# Mutations in a nanobody designed against a Nitrospinota HPt domain-containing protein

Target, an HPt domain-containing protein from Nitrospinota: MTSLPPTYDEAVALANCDGDDELFREIVEIYLEDSPTIVKNLKQAVMDSDAANIEKFAHALKGASGNICAEPVCDLAQMIERMGRKNELSEVRDVYRKLVKEFIRLKDSLDIMMMRASDLDDQVQ

Starting nanobody (VHH), numbered sequentially: QVQLQESGGGLVQAGGSLRLSCAASGSILDLNLMGWYRQAPGKQREFVAISIEDDIYIAGSVKGRFTISRDNAKNTVYLQMNSLEPEDTAVYYCNVNDIFNRYWGQGTQVTVSA

Folding the sequences together gives this model.
Amino acid sequence: MTSLPPTYDEAVALANCDGDDELFREIVEIYLEDSPTIVKNLKQAVMDSDAANIEKFAHALKGASGNICAEPVCDLAQMIERMGRKNELSEVRDVYRKLVKEFIRLKDSLDIMMMRASDLDDQVQ
Amino acid sequence: QVQLQESGGGLVQAGGSLRLSCAASGSILDLNLMGWYRQAPGKQREFVAISIEDDIYIAGSVKGRFTISRDNAKNTVYLQMNSLEPEDTAVYYCNVNDIFNRYWGQGTQVTVSA
Repeated sequence: MTSLPPTYDEAVALANCDGDDELFREIVEIYLEDSPTIVKNLKQAVMDSDAANIEKFAHALKGASGNICAEPVCDLAQMIERMGRKNELSEVRDVYRKLVKEFIRLKDSLDIMMMRASDLDDQVQ
Repeated sequence: QVQLQESGGGLVQAGGSLRLSCAASGSILDLNLMGWYRQAPGKQREFVAISIEDDIYIAGSVKGRFTISRDNAKNTVYLQMNSLEPEDTAVYYCNVNDIFNRYWGQGTQVTVSA
């Protein structure tokens, strides 16, 4: 038993897919393929103090993370989105670092879930 | 590309200690996860301990007995395992994970005899 909140709510995410495991794994695969680039672009926007792109990329990450019920990342992305929208960037670097830590933790959890599904498929070899 | 070299496994009696190490070489992002997972026969690979900068996460089943640390100058992560019990018997895998990539070591066997 870990002492941390879960990085995503798998039960709710699967229920949103009407219990379709294959559809859920496809959504996760897309998230894992696309989200690192969003995080990279958000980093650049934060380093450049580019409020418009901060809002844009934080919004994209919020939407993608919401699709898999990844509330910790989603909530931090929303905070950064509001900072970009308001052009109030004084704390954005600190919140961005928290976001990246949570994103890596989420990616770790999703990678493991996808690996376990693949291991089950490969056991028939 | 990142290579991981694990060491420190072996056979130990219950109550004993082992220290695992994993040296990473190649292109590693500054902000990354380094850590340890384990897999006992017939079971799923499970989280043991990970480090992201100063943030450390340890599985409840080993909290207080295992400690993770990093030496960033050597790109090396350590797992100090104290008060070992037979249920700790598993293959222990080193892991490096960043926003783009995930790398696994080949695993090192830890066997704890009664």

All structures and binding effects described here were computed, not measured.

## Y57D and F100L

In the starting binder, the first parent, CDR2 residue Y57 lay against target L4 and R105, and CDR3 residue F100 against target P36 and K40. The mutant underperformed the parent in predicted binding and was discarded. L100 kept both contacts, while D57 formed a salt bridge with target K101 in an altered pose. That bridge may not have compensated for the lost aromatic packing.

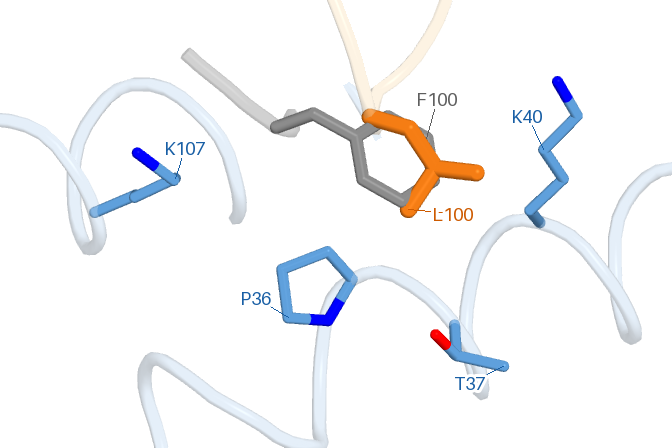
F100L near target P36, T37, K40 and K107, with the old side chain gray, the new one orange and target residues blue. Each close-up shows one of several predicted models, with close polar atoms joined by dashes; the text follows the consensus of the predictions, so the two can differ.

## F100L and N101G

F100L was next paired with a mutation of CDR3 residue N101, which only grazed target K107. The outcome was a predicted gain in binding, and this mutant became the parent. L100 touched target K40, the G101 backbone hydrogen-bonded to target K107, and binder I99 shifted from target I104 to V100. Glycine's flexibility may have let the loop settle closer, although its effect was not isolated.

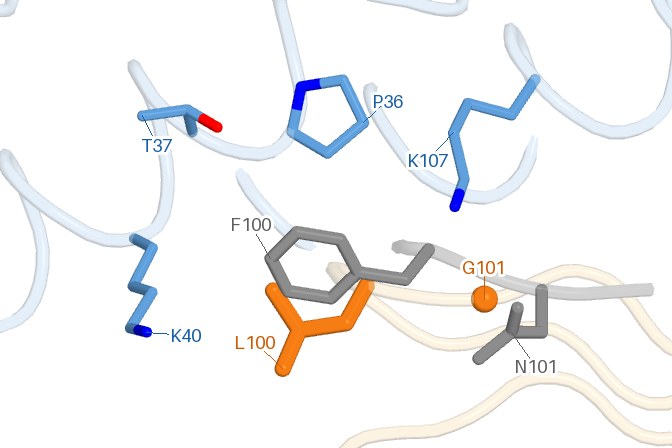
F100L and N101G near target P36, T37, K40 and K107.

## L31I

CDR1 residue L31 contacted target R97, V100 and K101. Isoleucine here helped predicted binding and was carried forward. I31 touched only the first two, but neighboring D30 gained a salt bridge with target R97. The β-branched side chain may have positioned the loop for this pairing.

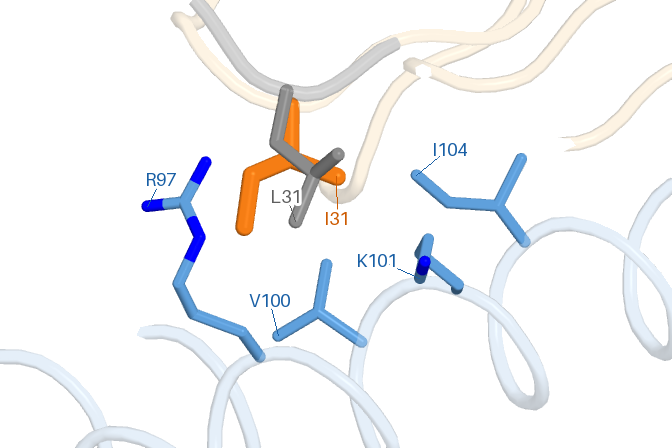
L31I near target R97, V100, K101 and I104.

## D30Y, E53D and D98M

Binder D30 paired with target R97, E53 in CDR2 bridged target R97 and K101, and the D98 backbone in CDR3 hydrogen-bonded to target K107. Together, the mutations were predicted to reduce affinity sharply and were dropped. M98 kept the backbone bond, but Y30 scarcely reached R97 and the shorter D53 bridged R97 alone. Weaker charge pairing was a plausible cause.

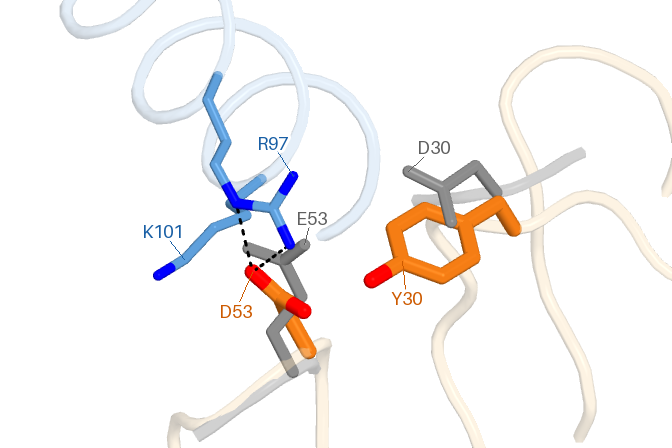
E53D and D30Y near target R97 and K101.

## D98Q

Binder D98, bonded through its backbone to target K107, was then mutated alone. The mutant showed essentially unchanged predicted binding, and the parent was retained. The bond persisted, as expected for a main-chain contact. Binder N95 gained a hydrogen bond to target D108, while binder L100 lost touch with target K40.

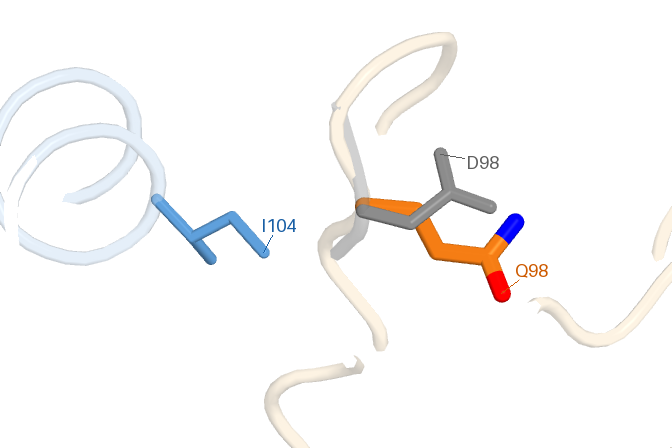
D98Q near target I104.

## L33F

CDR1 residue L33 rested on target I104 and D108. The mutant fell far below the parent in predicted binding and was set aside. F33 touched the same residues, while binder E53 lost its bridge to target K101. These contacts did not readily explain so large a drop, but the ring may have fitted poorly where leucine sat.

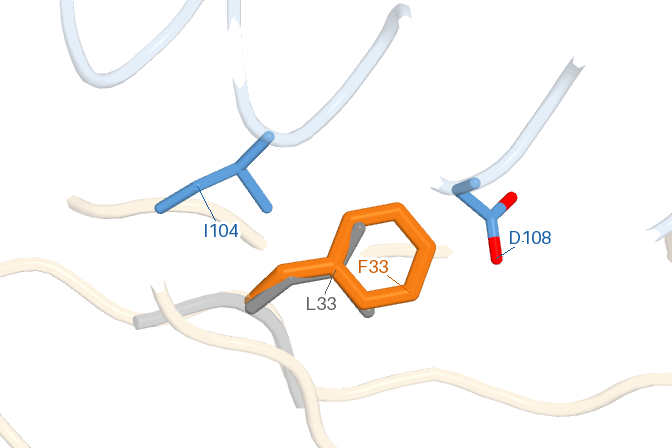
L33F near target I104 and D108.

## I31L and I56T

Binder I31 contacted target R97 and V100, whereas I56 in CDR2 had no stable target contact. The outcome was a large predicted loss of binding, so neither mutation was kept. L31 touched only target V100, and T56 also lacked a stable contact. The reversion fitted the earlier preference for isoleucine, though I56T may have contributed indirectly.

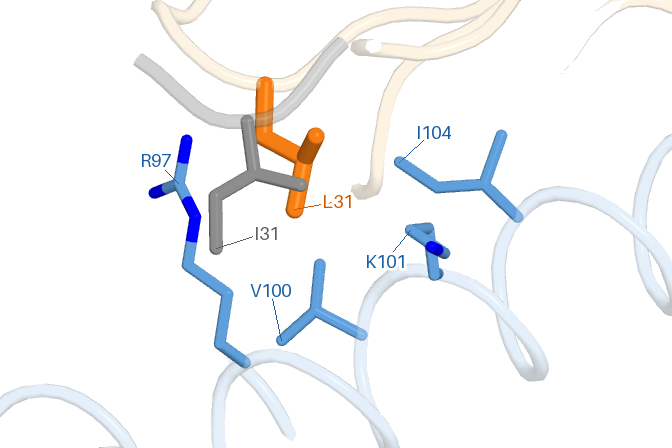
I31L near target R97, V100, K101 and I104.

## E53R, D55T and L100Y

Binder E53 bridged target R97 and K101, D55 in CDR2 bridged K101, and L100 touched target K40. The combination severely hurt predicted binding and was abandoned. No reliable pose emerged. Removing two acids and adding an arginine opposite basic residues probably caused repulsion, although L100Y could not be assessed separately.

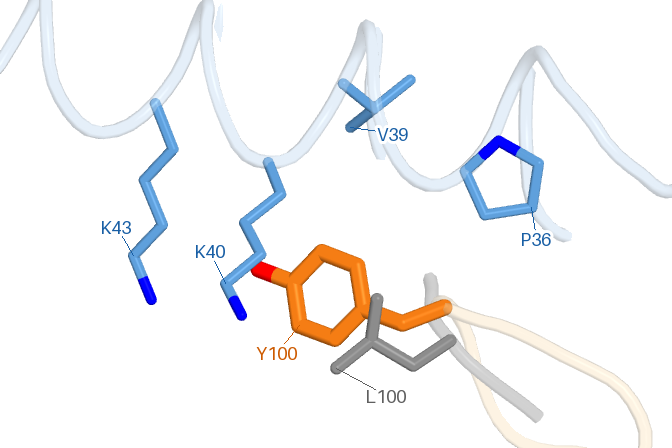
L100Y near target P36, V39, K40 and K43.

## L33F, I58V and G101D

Binder L33 lay on target I104 and D108, while the backbones of I58 and G101 hydrogen-bonded to target S3 and K107, respectively. In the modelled complex, these mutations strongly reduced affinity, and the parent stood. F33 and D101 preserved their contacts, but V58 had no stable one. Binder I50 lost target L4, and binder Y57 lost target P5 and R105. CDR2 appeared to loosen, though L33F alone had already produced a large drop.

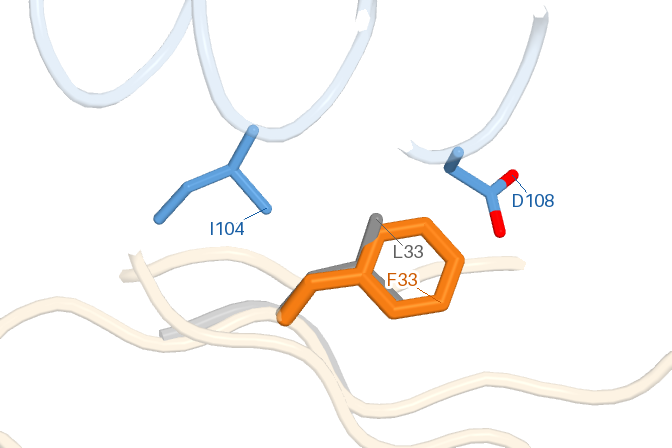
L33F near target I104 and D108.

## N97R

CDR3 residue N97 packed against target I104 and hydrogen-bonded to target K107. The mutant showed greatly reduced predicted binding and was not retained. It could not be placed with confidence. Arginine was probably too long for this site and would have brought positive charge close to the target lysine.

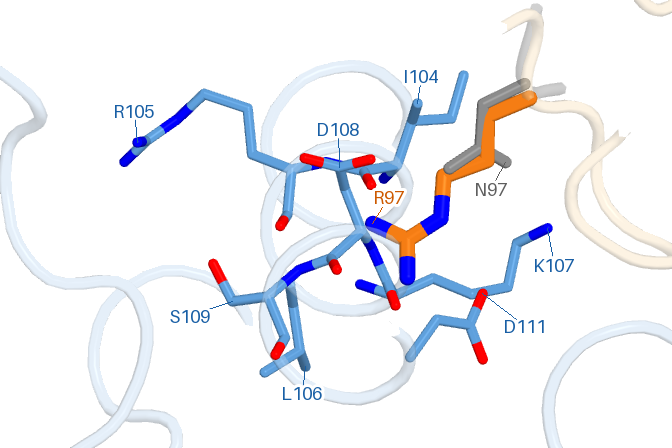
N97R laid onto the parent's pose, near target I104, K107, D108 and D111.

## D55N and I58N

Binder D55 formed a salt bridge with target K101, and the I58 backbone bonded to target S3. The mutant's predicted binding paralleled that of the parent, which stayed in place. N55 hydrogen-bonded to K101, while N58 merely brushed target T2. A neutral polar partner for the lysine apparently sufficed in this background.

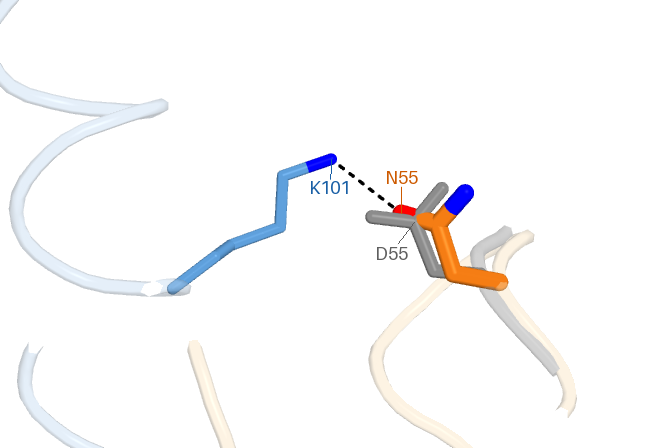
D55N near target K101.

## D30E and D55K

Binder D30 and D55 paired with target R97 and K101, respectively. The outcome was a steep loss of predicted binding, and both mutations were discarded. No dependable pose was obtained. D30E preserved charge, whereas D55K set lysine against lysine, making it the likelier but unproven cause.

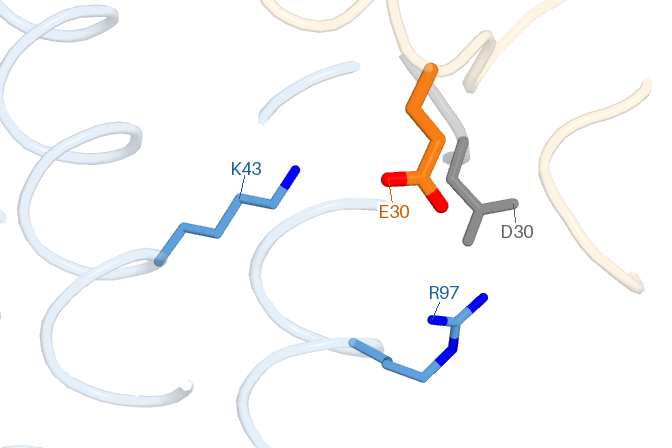
D30E laid onto the parent's pose, near target K43 and R97.

## I28L, D54G and L100A

Binder I28 in CDR1 and D54 in CDR2 had no stable target contacts, while L100 touched target K40. The three mutations helped predicted binding and defined a new parent. L28 and G54 likewise made no stable contact, and A100 only skimmed target K40 and K107. Binder D55 gained packing on target K101, while E53 lost its bridge to that lysine and Y57 lost target R105. The contacts did not explain the gain, which may have reflected loop conformation.

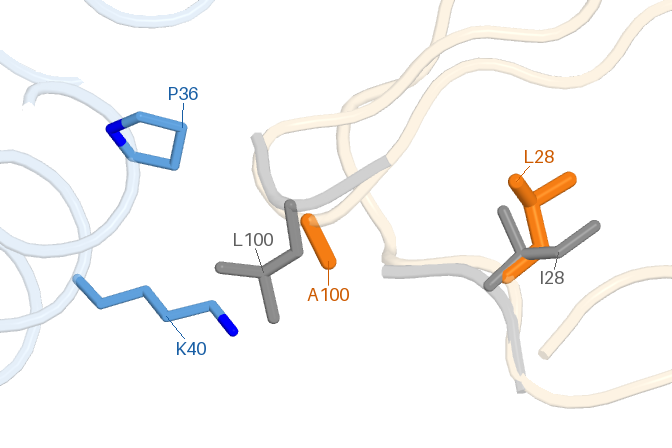
L100A and I28L, with target P36 and K40.

## I31L and R102L

Binder I31 contacted target R97 and V100, and CDR3 residue R102 formed a salt bridge with target D111. For the complex, this pair was predicted to reduce affinity and was dropped. L31 exchanged target R97 for I104, and L102 touched D111 without charge pairing. Binder N97 gained hydrogen bonds to target D108 and D111, but binder Y37, F47 and D55 lost packing on target D108, L4 and K101, respectively. The new bonds apparently did not offset the losses.

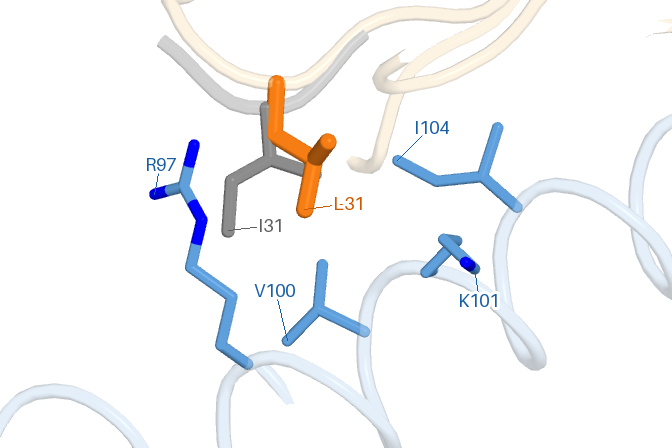
I31L near target R97, V100, K101 and I104.

## L33F, D55N and R102S

Binder L33 sat on target I104 and D108, while D55 and R102 bridged target K101 and D111, respectively. The mutant showed much weaker predicted binding and was set aside. F33 kept its neighbors, N55 had no stable contact, and S102 hydrogen-bonded to D111. Losing both bridges may have compounded the effect of L33F.

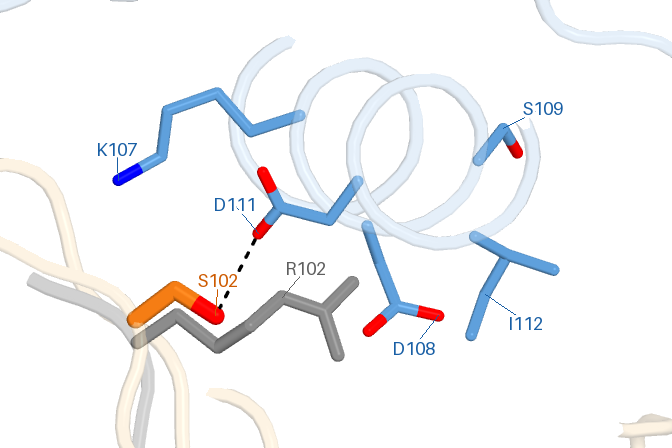
R102S near target K107, D108, D111 and I112.

## L33P and R102L

Binder L33 packed against target I104 and D108, and R102 paired with target D111. The mutant greatly underperformed the parent in predicted binding and was discarded. Its pose was unresolved. Because an earlier mutant carrying R102L had retained a pose, distortion of the backbone by proline was the more likely cause.

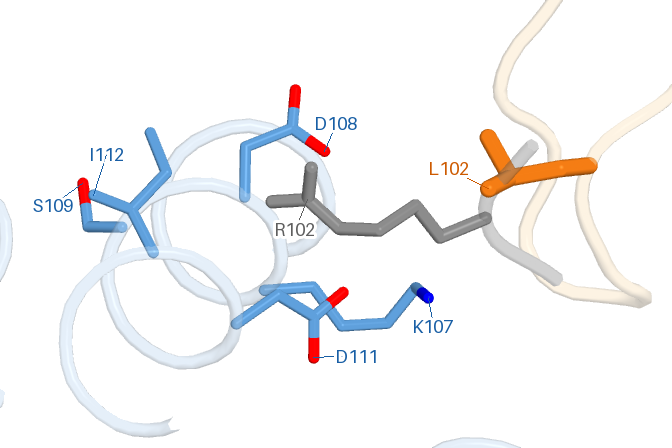
R102L near target K107, D108, D111 and I112.

## Final design and target preferences

The best design carried I28L, L31I, D54G, F100A and N101G. It had a confidently modelled interface and far better predicted binding than the start.

Final sequence: QVQLQESGGGLVQAGGSLRLSCAASGSLLDINLMGWYRQAPGKQREFVAISIEGDIYIAGSVKGRFTISRDNAKNTVYLQMNSLEPEDTAVYYCNVNDIAGRYWGQGTQVTVSA

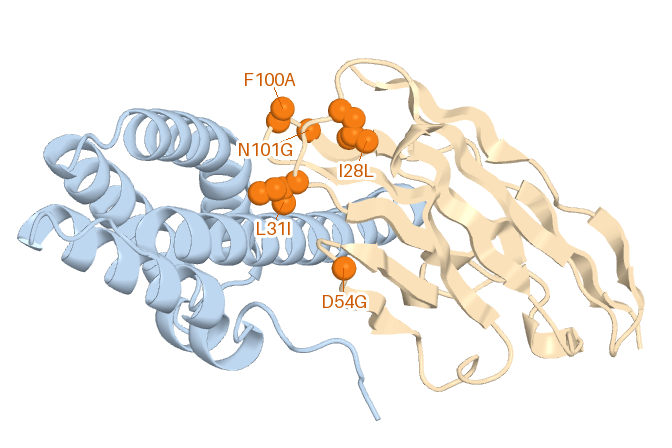
The final complex, with the target pale blue, the binder pale orange and side chains differing from the start as orange spheres.

The predictions favored aliphatic side chains over the target's helical surface around V100 and I104, with isoleucine at binder position 31 and leucine at 33. Binder I52 and I99 also packed there. Framework residues Y37, R45 and W104 covered target D108, I112 and M115, while binder F47, I50 and Y57 met target L4. Of these supporting positions, only 57 was mutated.

Charge complementarity was also favored, with acids at binder positions 30, 53 and 55 facing target R97 and K101, and arginine at 102 facing target D111. Asparagine at 55 was tolerated in one background. In CDR3, the predictions preferred the compact polar N97 to arginine, accepted glutamine at 98, and were best with small residues at 100 and 101, although those two were changed only in combinations.

The clearest mutations to avoid, on these predictions, were L33F and N97R. Proline at 33, basic residues at 53 or 55, and loss of R102 were also suspect, but were tested only alongside other mutations.